# Mutations in a nanobody designed against UbiE

## The starting design

The starting design was a 126-residue nanobody (VHH) directed at the ubiquinone/menaquinone biosynthesis C-methylase UbiE from Pseudomonadota. All structures and binding effects described here were computed, and none was measured.

Target sequence: MLDLGSGVGTSIPWVKRYLPNAQLTCADVSERSLEVAQSRFPDSSRFVHFDGHTLPFEQGEFNLAYAMCVFHHIDHAEHVHLLGELKRVVGPRGTVVIFEHNPLNPLTVRAVNTCEFDVNAKLITARNMKRACLDAGFSDVVVRFRIFFPHMLAKLRPLEKYLSHVPLGAQYAVYASAA

Starting nanobody: QVQLVESGGGLVQPGGSLRLSCAASGSDFSKKRMGWYRQAPGKQRELVAHIGRFGVPVYADSVKGRFTISRDNAKNTVYLQMNSLKPEDTAVYYCNERSGRNYNVYNPENDPYSSWGQGTQVTVSS

Modelled complex:
């Protein structure tokens, strides 16, 4: 599976815990972030540098690719091309999952506007992300909203599975496949 | 043409120290990832330590806390300080330079962007 925009390897512990037999490839534009990820998690994943436009992988190399909070750092005009690259590398039976901040949640907007690491973030509505996936050639695109409860109310988070269709969660996930 | 010249190997008693040096020429050293690998007789070449262009190190578990990798970009040189040496550290130590897209340190022999030195012998014996 592919972690696009993997950064310092934040997802690696979760993948290894819940999918221990999965082969993880981490791709990022930041050589420094890849160096840090390699130091934190040696021999845990394949770490690959790319230019931000063309993924250095073959068609169908992965069955799953995901991007966690990556697309809000990318010019919106570039989204369809990068989603097309993701579609290419997962192939016709593969799935792409995009996680992003939900700009319809006011607490999310406030947190993004105060976050140093999101200085150049341009939030994307779930509607626009779904449209970009359809424009990239995905035919089965499903949206789920999550993280409705702040940290102080984290005990209520198991109820969020019943709220996944409500467009007010702090984040959303877009599940895109060709079939 | 990249050339890597190792020095500083030798015979040392258990618990002793050695400092290996690798001088690089024919490349833009400041943009390269550097590493030390070792091969004991009859064994595969294995990672000892690696240091990226931004100075972030990686160590094999067997050497953590005993070995320190560093680089001096002004001298185009990478160092391995080896302390508390053990008989199992006996091997030929190879300097490695890499520049490709693949950041993994454990399989450098399959990397077409990998260059190797000739090696320096380290022997830890009573």
């Amino acid at each position: 599976m592919l972690d696009l925009g993997s950064g310092v390897g934040t997802s690696i512990p979760w993948v290894k815990r819940y999918l221990p037999n999965a082969q993880l490839t981490c791709a990022d534009v930041s050589e420094r972030s890849l160096e840090v990820a390699q130091s934190r998690f040696p021999d845990s994943s394949r770490f690959v540098h790319f230019d931000g436009h063309t993924l250095p992988f073959e068609q169908g190399e992965f069955n799953l690719a995901y991007a966690m909070c990556v697309f809000h750092h990318i010019d919106h005009a570039e989204h369809v091309h990068l989603l097309g690259e993701l579609k290419r590398v997962v192939g016709p039976r593969g799935t792409v999952v995009i996680f992003e901040h939900n700009p319809l949640n006011p607490l999310t907007v406030r947190a993004v506007n105060t976050c140093e690491f999101d200085v150049n973030a341009k939030l994307i509505t779930a509607r626009n992300m779904k449209r970009a996936c359809l424009d990239a050639g995905f035919s089965d695109v499903v949206v789920r909203f999550r993280i409705f409860f702040p940290h102080m109310l984290a005990k209520l988070r198991p109820l969020e599975k019943y709220l996944s269709h409500v467009p007010l969660g702090a984040q959303y996930a877009v599940y895109a496949s060709a079939a | 043409q990249v050339q890597l010249v190792e020095s500083g190997g030798g015979l040392v008693q258990p618990g002793g120290s050695l400092r290996l040096s690798c001088a690089a020429s024919g490349s833009d050293f400041s943009k390269k990832r550097m590493g030390w690998y070792r091969q004991a007789p009859g064994k595969q070449r294995e990672l000892v330590a690696h240091i990226g262009r931004f100075g972030v190190p990686v160590y094999a578990d067997s050497v953590k806390g005993r070995f320190t990798i560093s680089r001096d970009n002004a001298k185009n040189t990478v160092y391995l300080q080896m302390n508390s040496l053990k008989p199992e550290d006996t091997a030929v130590y190879y300097c490695n330079e890499r520049s490709g897209r693949n950041y993994n340190v454990y399989n450098p022999e399959n990397d077409p962007y990998s260059s190797w030195g000739q090696g320096t012998q380290v022997t830890v014996s009573s």

Residues are numbered sequentially along each chain, not by an antibody scheme. The binder's CDR2 lay against a target helix running from Glu31 to Ser39. CDR3 followed the neighbouring target strand, Arg46 to His49, and reached the loop carrying Pro42 and Asp43. Each mutant was compared with the parent, meaning the best design up to that point.

## F54L and Y106M

The binder with F54L and Y106M was predicted to bind far less avidly than the parent. In CDR2, Phe54 had rested against the target's Glu31, Arg32 and Glu35, while Tyr106 in CDR3 had covered the target's Pro42 and Asp43. The mutant had no reliable placement on the target. Both mutations removed an aromatic ring, and their effects could not be separated here.

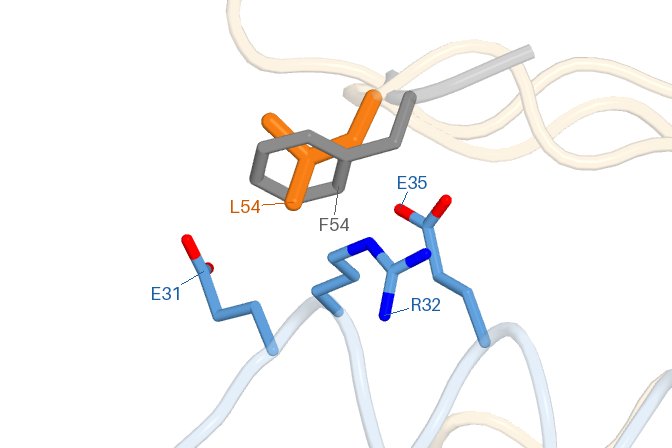
F54L beside target Glu31, Arg32 and Glu35, with the old side chain in gray, the new one in orange and target residues in blue. Throughout, dashed lines are the polar contacts of just the one model drawn; a bond that most other predictions lack is treated as absent in the text.

## G52K and Y106H

Modeling suggested that, with G52K and Y106H, the binder lost much of its affinity. Gly52 in CDR2 had only grazed the target's Glu35, and Tyr106 had lain on the Pro42 loop. No dependable complex emerged. Lysine may have lacked room where glycine sat, despite the acidic neighbour, but the histidine could also have been responsible.

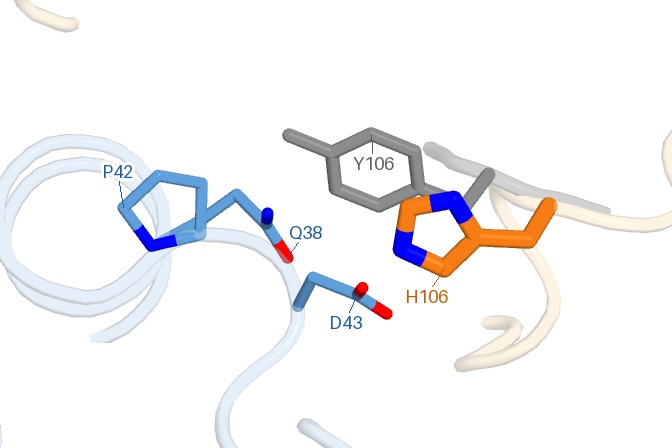
Y106H near target Gln38, Pro42 and Asp43, with the mutant laid onto the parent's pose.

## F54S

The predicted affinity of the F54S mutant came out far behind the parent's. Serine is too small to cover the surface that Phe54 had occupied on the target helix, and the binder no longer docked convincingly. The ring probably mattered because even charged residues such as the target's Glu31, Arg32 and Glu35 offer hydrocarbon stems to lie against.

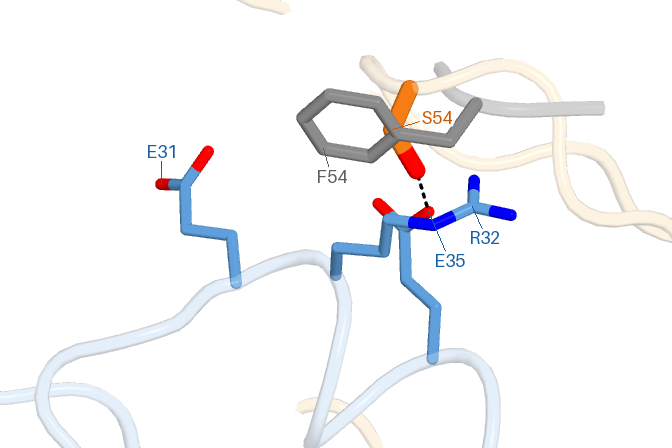
F54S beside target Glu31, Arg32 and Glu35.

## R101E

With R101E, the binder was expected to bind less avidly than the parent. In CDR3, Arg101 had paired backbone to backbone with the target's His49, made a further hydrogen bond to that residue's backbone, and touched the target's Pro56. Glutamate kept the pairing and the proline contact but lost the further bond, plausibly because its charged side chain cannot donate a hydrogen bond as arginine's can.

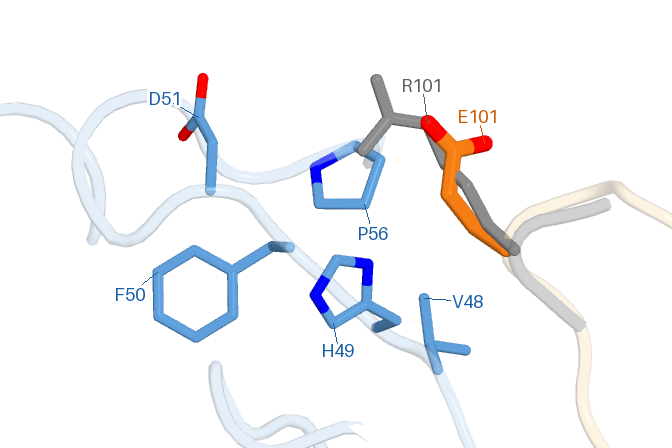
R101E near target Val48, His49, Phe50, Asp51 and Pro56.

## V56Y and Y103V

In the model, the binder retained about the same affinity upon V56Y and Y103V. Tyr56 in CDR2 reproduced valine's contacts with the target's Glu35 and Val36. In CDR3, Val103 kept its packing and backbone pairing with the target's Phe47, but gave up tyrosine's hydrogen bond to Glu31 and its packing on Glu31, Leu34 and His49.

New interactions may have compensated: the binder's Arg33 formed a salt bridge with the target's Glu31, and Val103 and Val105 made backbone hydrogen bonds to the target's Gln38. The parent was kept.

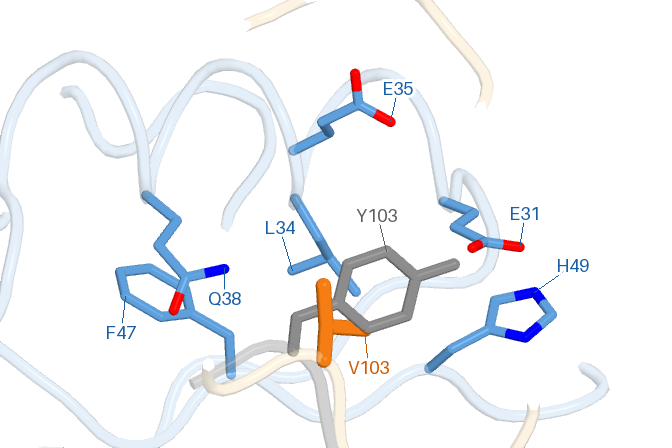
Y103V among target Glu31, Leu34, Glu35, Gln38, Phe47 and His49.

## R101I

Set against the parent, the R101I mutant fell behind in computed affinity. Ile101 lost arginine's hydrogen bonds to the target's His49 and its contact with Pro56, settling instead against Leu34, Phe47 and Val48. The interface shifted too: the binder's Asn102 now paired with the target's Phe47, Val58 moved from the target's Gln38 to Pro42, and Tyr103 let go of the target's Glu31. The new hydrophobic packing apparently did not repay the lost polar contacts.

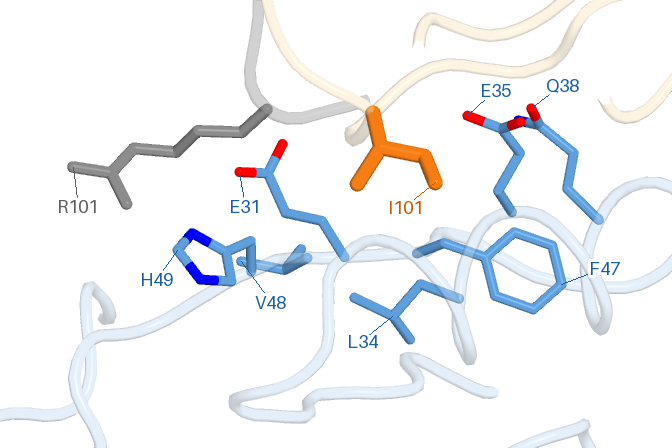
R101I near target Glu31, Leu34, Glu35, Gln38, Phe47, Val48 and His49, with the parent laid onto the new pose.

## F54L

The binder with F54L alone was predicted to bind much less avidly than the parent. It could not be placed with confidence, so this mutation was enough to reproduce the result seen alongside Y106M. Hydrophobicity alone seemed insufficient here, since branched leucine lacks the broad, flat face that Phe54 had presented to the target helix.

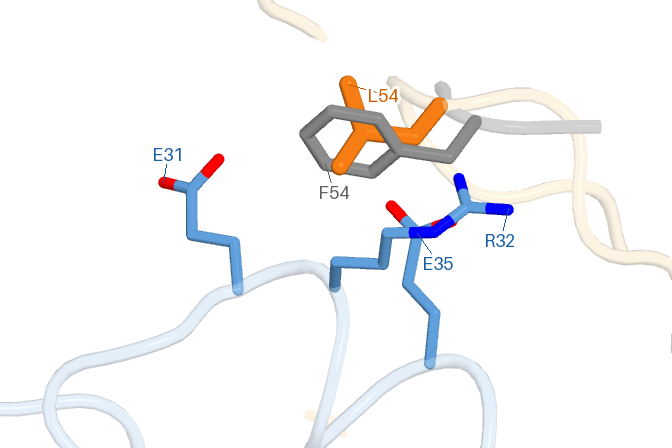
F54L beside target Glu31, Arg32 and Glu35.

## V105Q

Modeling indicated that V105Q cost the binder affinity. Like valine, Gln105 in CDR3 leaned on the target's Gln38, but its amide gained no hydrogen bond. Next door, the binder's Asn104 lost its packing against the target's Arg46. The longer, more flexible side chain may have unsettled this stretch of the loop.

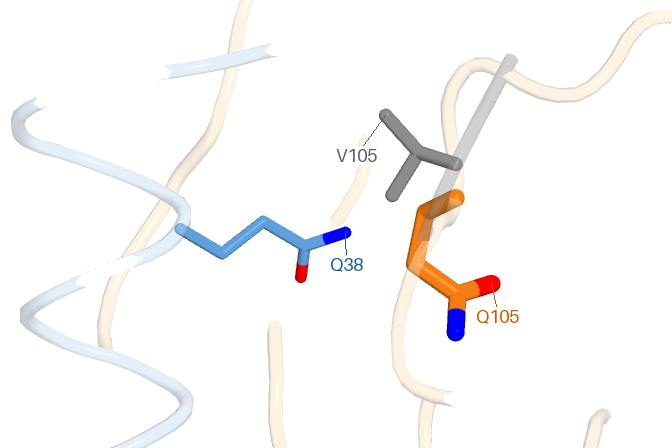
V105Q beside target Gln38.

## V58N and Y106R

The predicted affinity of the mutant carrying V58N and Y106R came out ahead of the parent's. In CDR2, Val58 had packed against the target's Gln38 and Ser39, whereas Asn58 only brushed these and Pro42. Arg106 gave up tyrosine's contact with Pro42 but stayed against the target's Asp43 and formed a salt bridge with it. That charge pairing was the likelier source of the gain, although neither mutation was tested alone. Both were carried forward in the new parent.

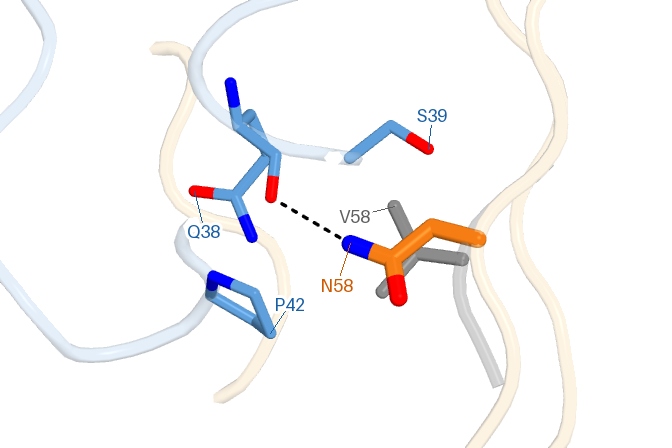
V58N beside target Gln38, Ser39 and Pro42.

## N58S and N104Y

With N58S and N104Y, the binder was expected to bind far less avidly than its new parent. Asn58 had made only glancing contact. Asn104 in CDR3, however, had hydrogen bonded to the backbone of the target's Ser45 and Phe47 and rested on Arg46. No credible pose was found. Replacing that compact amide with a bulky ring was the more plausible cause, though the serine could have contributed.

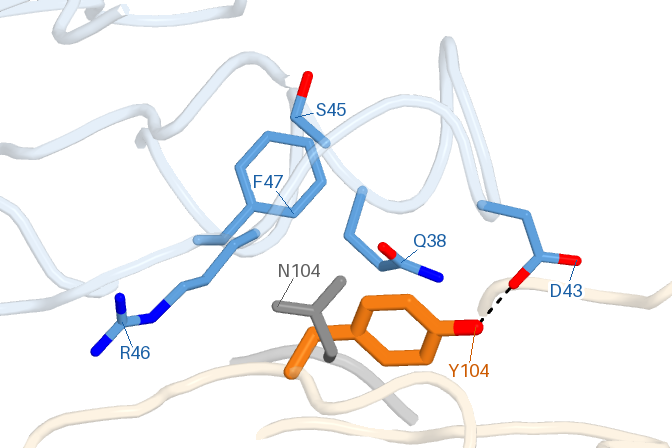
N104Y near target Gln38, Asp43, Ser45, Arg46 and Phe47.

## N102T

Modeling suggested that the binder gained affinity upon N102T. Both asparagine and threonine at this CDR3 position made only marginal contact with the target's Phe47, so the contacts did not explain the gain. Threonine favors extended backbones and may have steadied the loop along the target strand. This mutant became the parent.

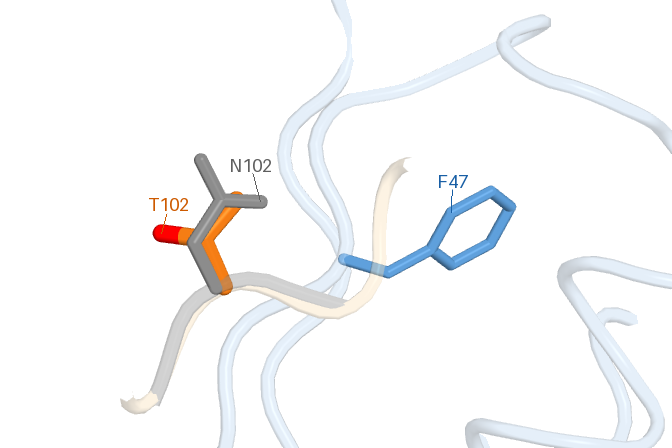
N102T beside target Phe47.

## F54H

The computed affinity of the F54H mutant trailed the parent's by a wide margin. His54 still sat against the target's Glu31, Arg32 and Glu35, but the backbone hydrogen bond to Glu35 disappeared. The binder's Asn58 also lost its packing on the target's Ser39, as did Arg101 on His49. Together with serine and leucine, this smaller, more polar ring suggested that the site needed a side chain both flat and nonpolar.

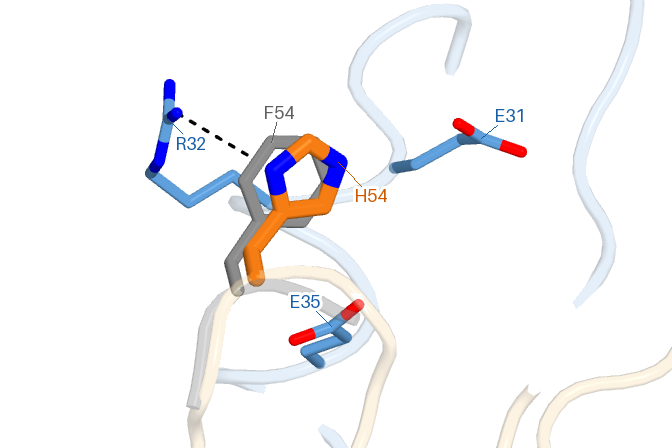
F54H beside target Glu31, Arg32 and Glu35.

## N104L

The binder with N104L was predicted to bind far less avidly than the parent, and its position on the target became uncertain. Leucine is near asparagine in size and shape but cannot make its hydrogen bonds to the backbone of the target's Ser45 and Phe47. This pointed to the amide as the important feature, in keeping with the earlier tyrosine mutant.

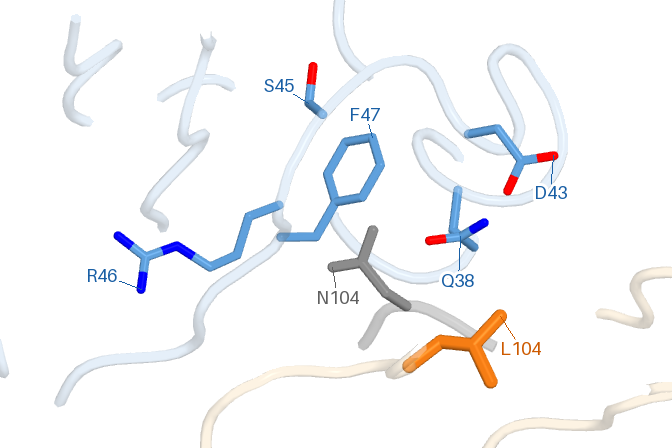
N104L near target Gln38, Asp43, Ser45, Arg46 and Phe47.

## Y103R

In the model, Y103R brought a large loss of affinity. Tyr103 had hydrogen bonded to the target's Glu31 and packed among Glu31, Leu34, Glu35, Phe47 and His49, between helix and strand. The arginine mutant gave no trustworthy complex, despite the nearby glutamates. Since valine had been tolerated alongside V56Y, the difficulty was probably a long, charged side chain in a partly hydrophobic site, more than the missing ring.

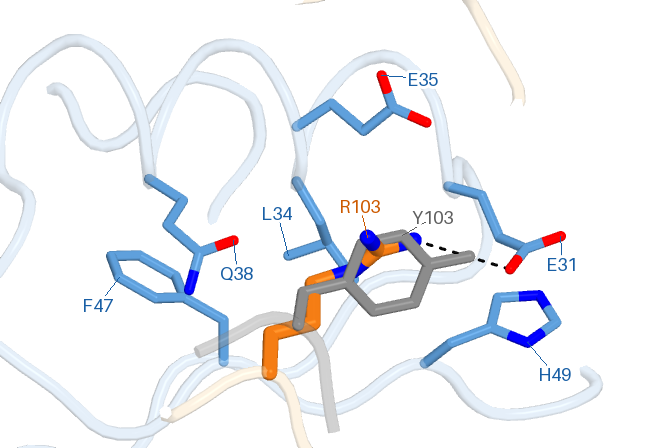
Y103R among target Glu31, Leu34, Glu35, Gln38, Phe47 and His49.

## T102Y and N104T

With T102Y and N104T, predicted affinity came out far behind the parent's. Thr102 had scarcely met the target's Phe47, whereas Asn104 had gripped the target's backbone. Again no reliable binding mode emerged. Threonine at 104 is polar but may have been too short to replace the amide, and tyrosine at 102 may have crowded the strand. Neither was tested separately.

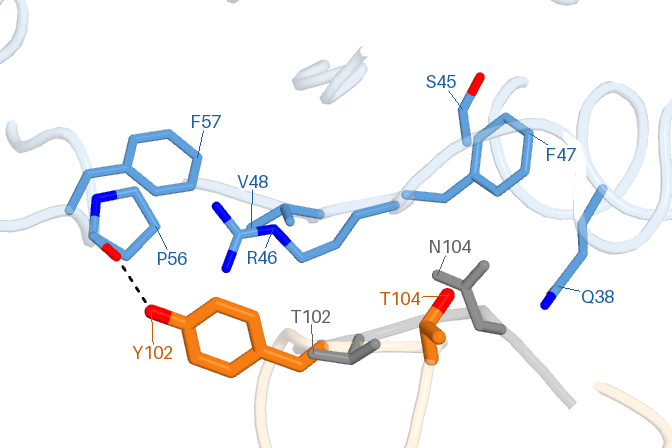
N104T and T102Y near target Gln38, Ser45, Arg46, Phe47, Val48, Pro56 and Phe57.

## The final design

The best design overall carried V58N, N102T and Y106R. Its predicted binding was far better than that of the starting design, and its interface was modelled with moderate confidence.

Final nanobody: QVQLVESGGGLVQPGGSLRLSCAASGSDFSKKRMGWYRQAPGKQRELVAHIGRFGVPNYADSVKGRFTISRDNAKNTVYLQMNSLKPEDTAVYYCNERSGRTYNVRNPENDPYSSWGQGTQVTVSS

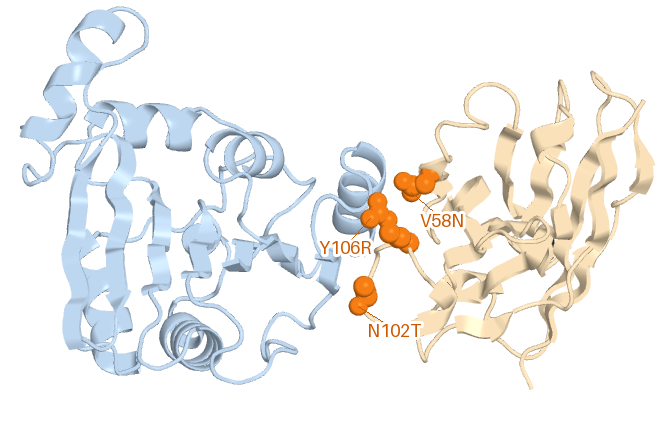
The final complex, with the target in pale blue, the binder in pale orange and side chains that differ from the start as orange spheres.

## What the target wants from a binder

The predictions favored a binder that held the target's helix and strand together. On the helix, they called for a flat, nonpolar ring at binder position 54, next to the salt bridge from Arg53 to the target's Glu31. Along the strand, they favored arginine at 101, threonine at 102 and the backbone-binding amide of Asn104. Position 103 suited tyrosine, with valine tolerated in combination with V56Y, and 105 preferred compact valine to glutamine. Arginine at 106, introduced with Asn58, complemented the target's Asp43.

The predictions argued against smaller or more polar replacements for Phe54, glutamate or isoleucine at 101, arginine at 103, and removal of the amide at 104. Nearby acidic target residues were not reason enough to add a positive charge, which appeared useful only where it could reach a partner without disturbing the packing.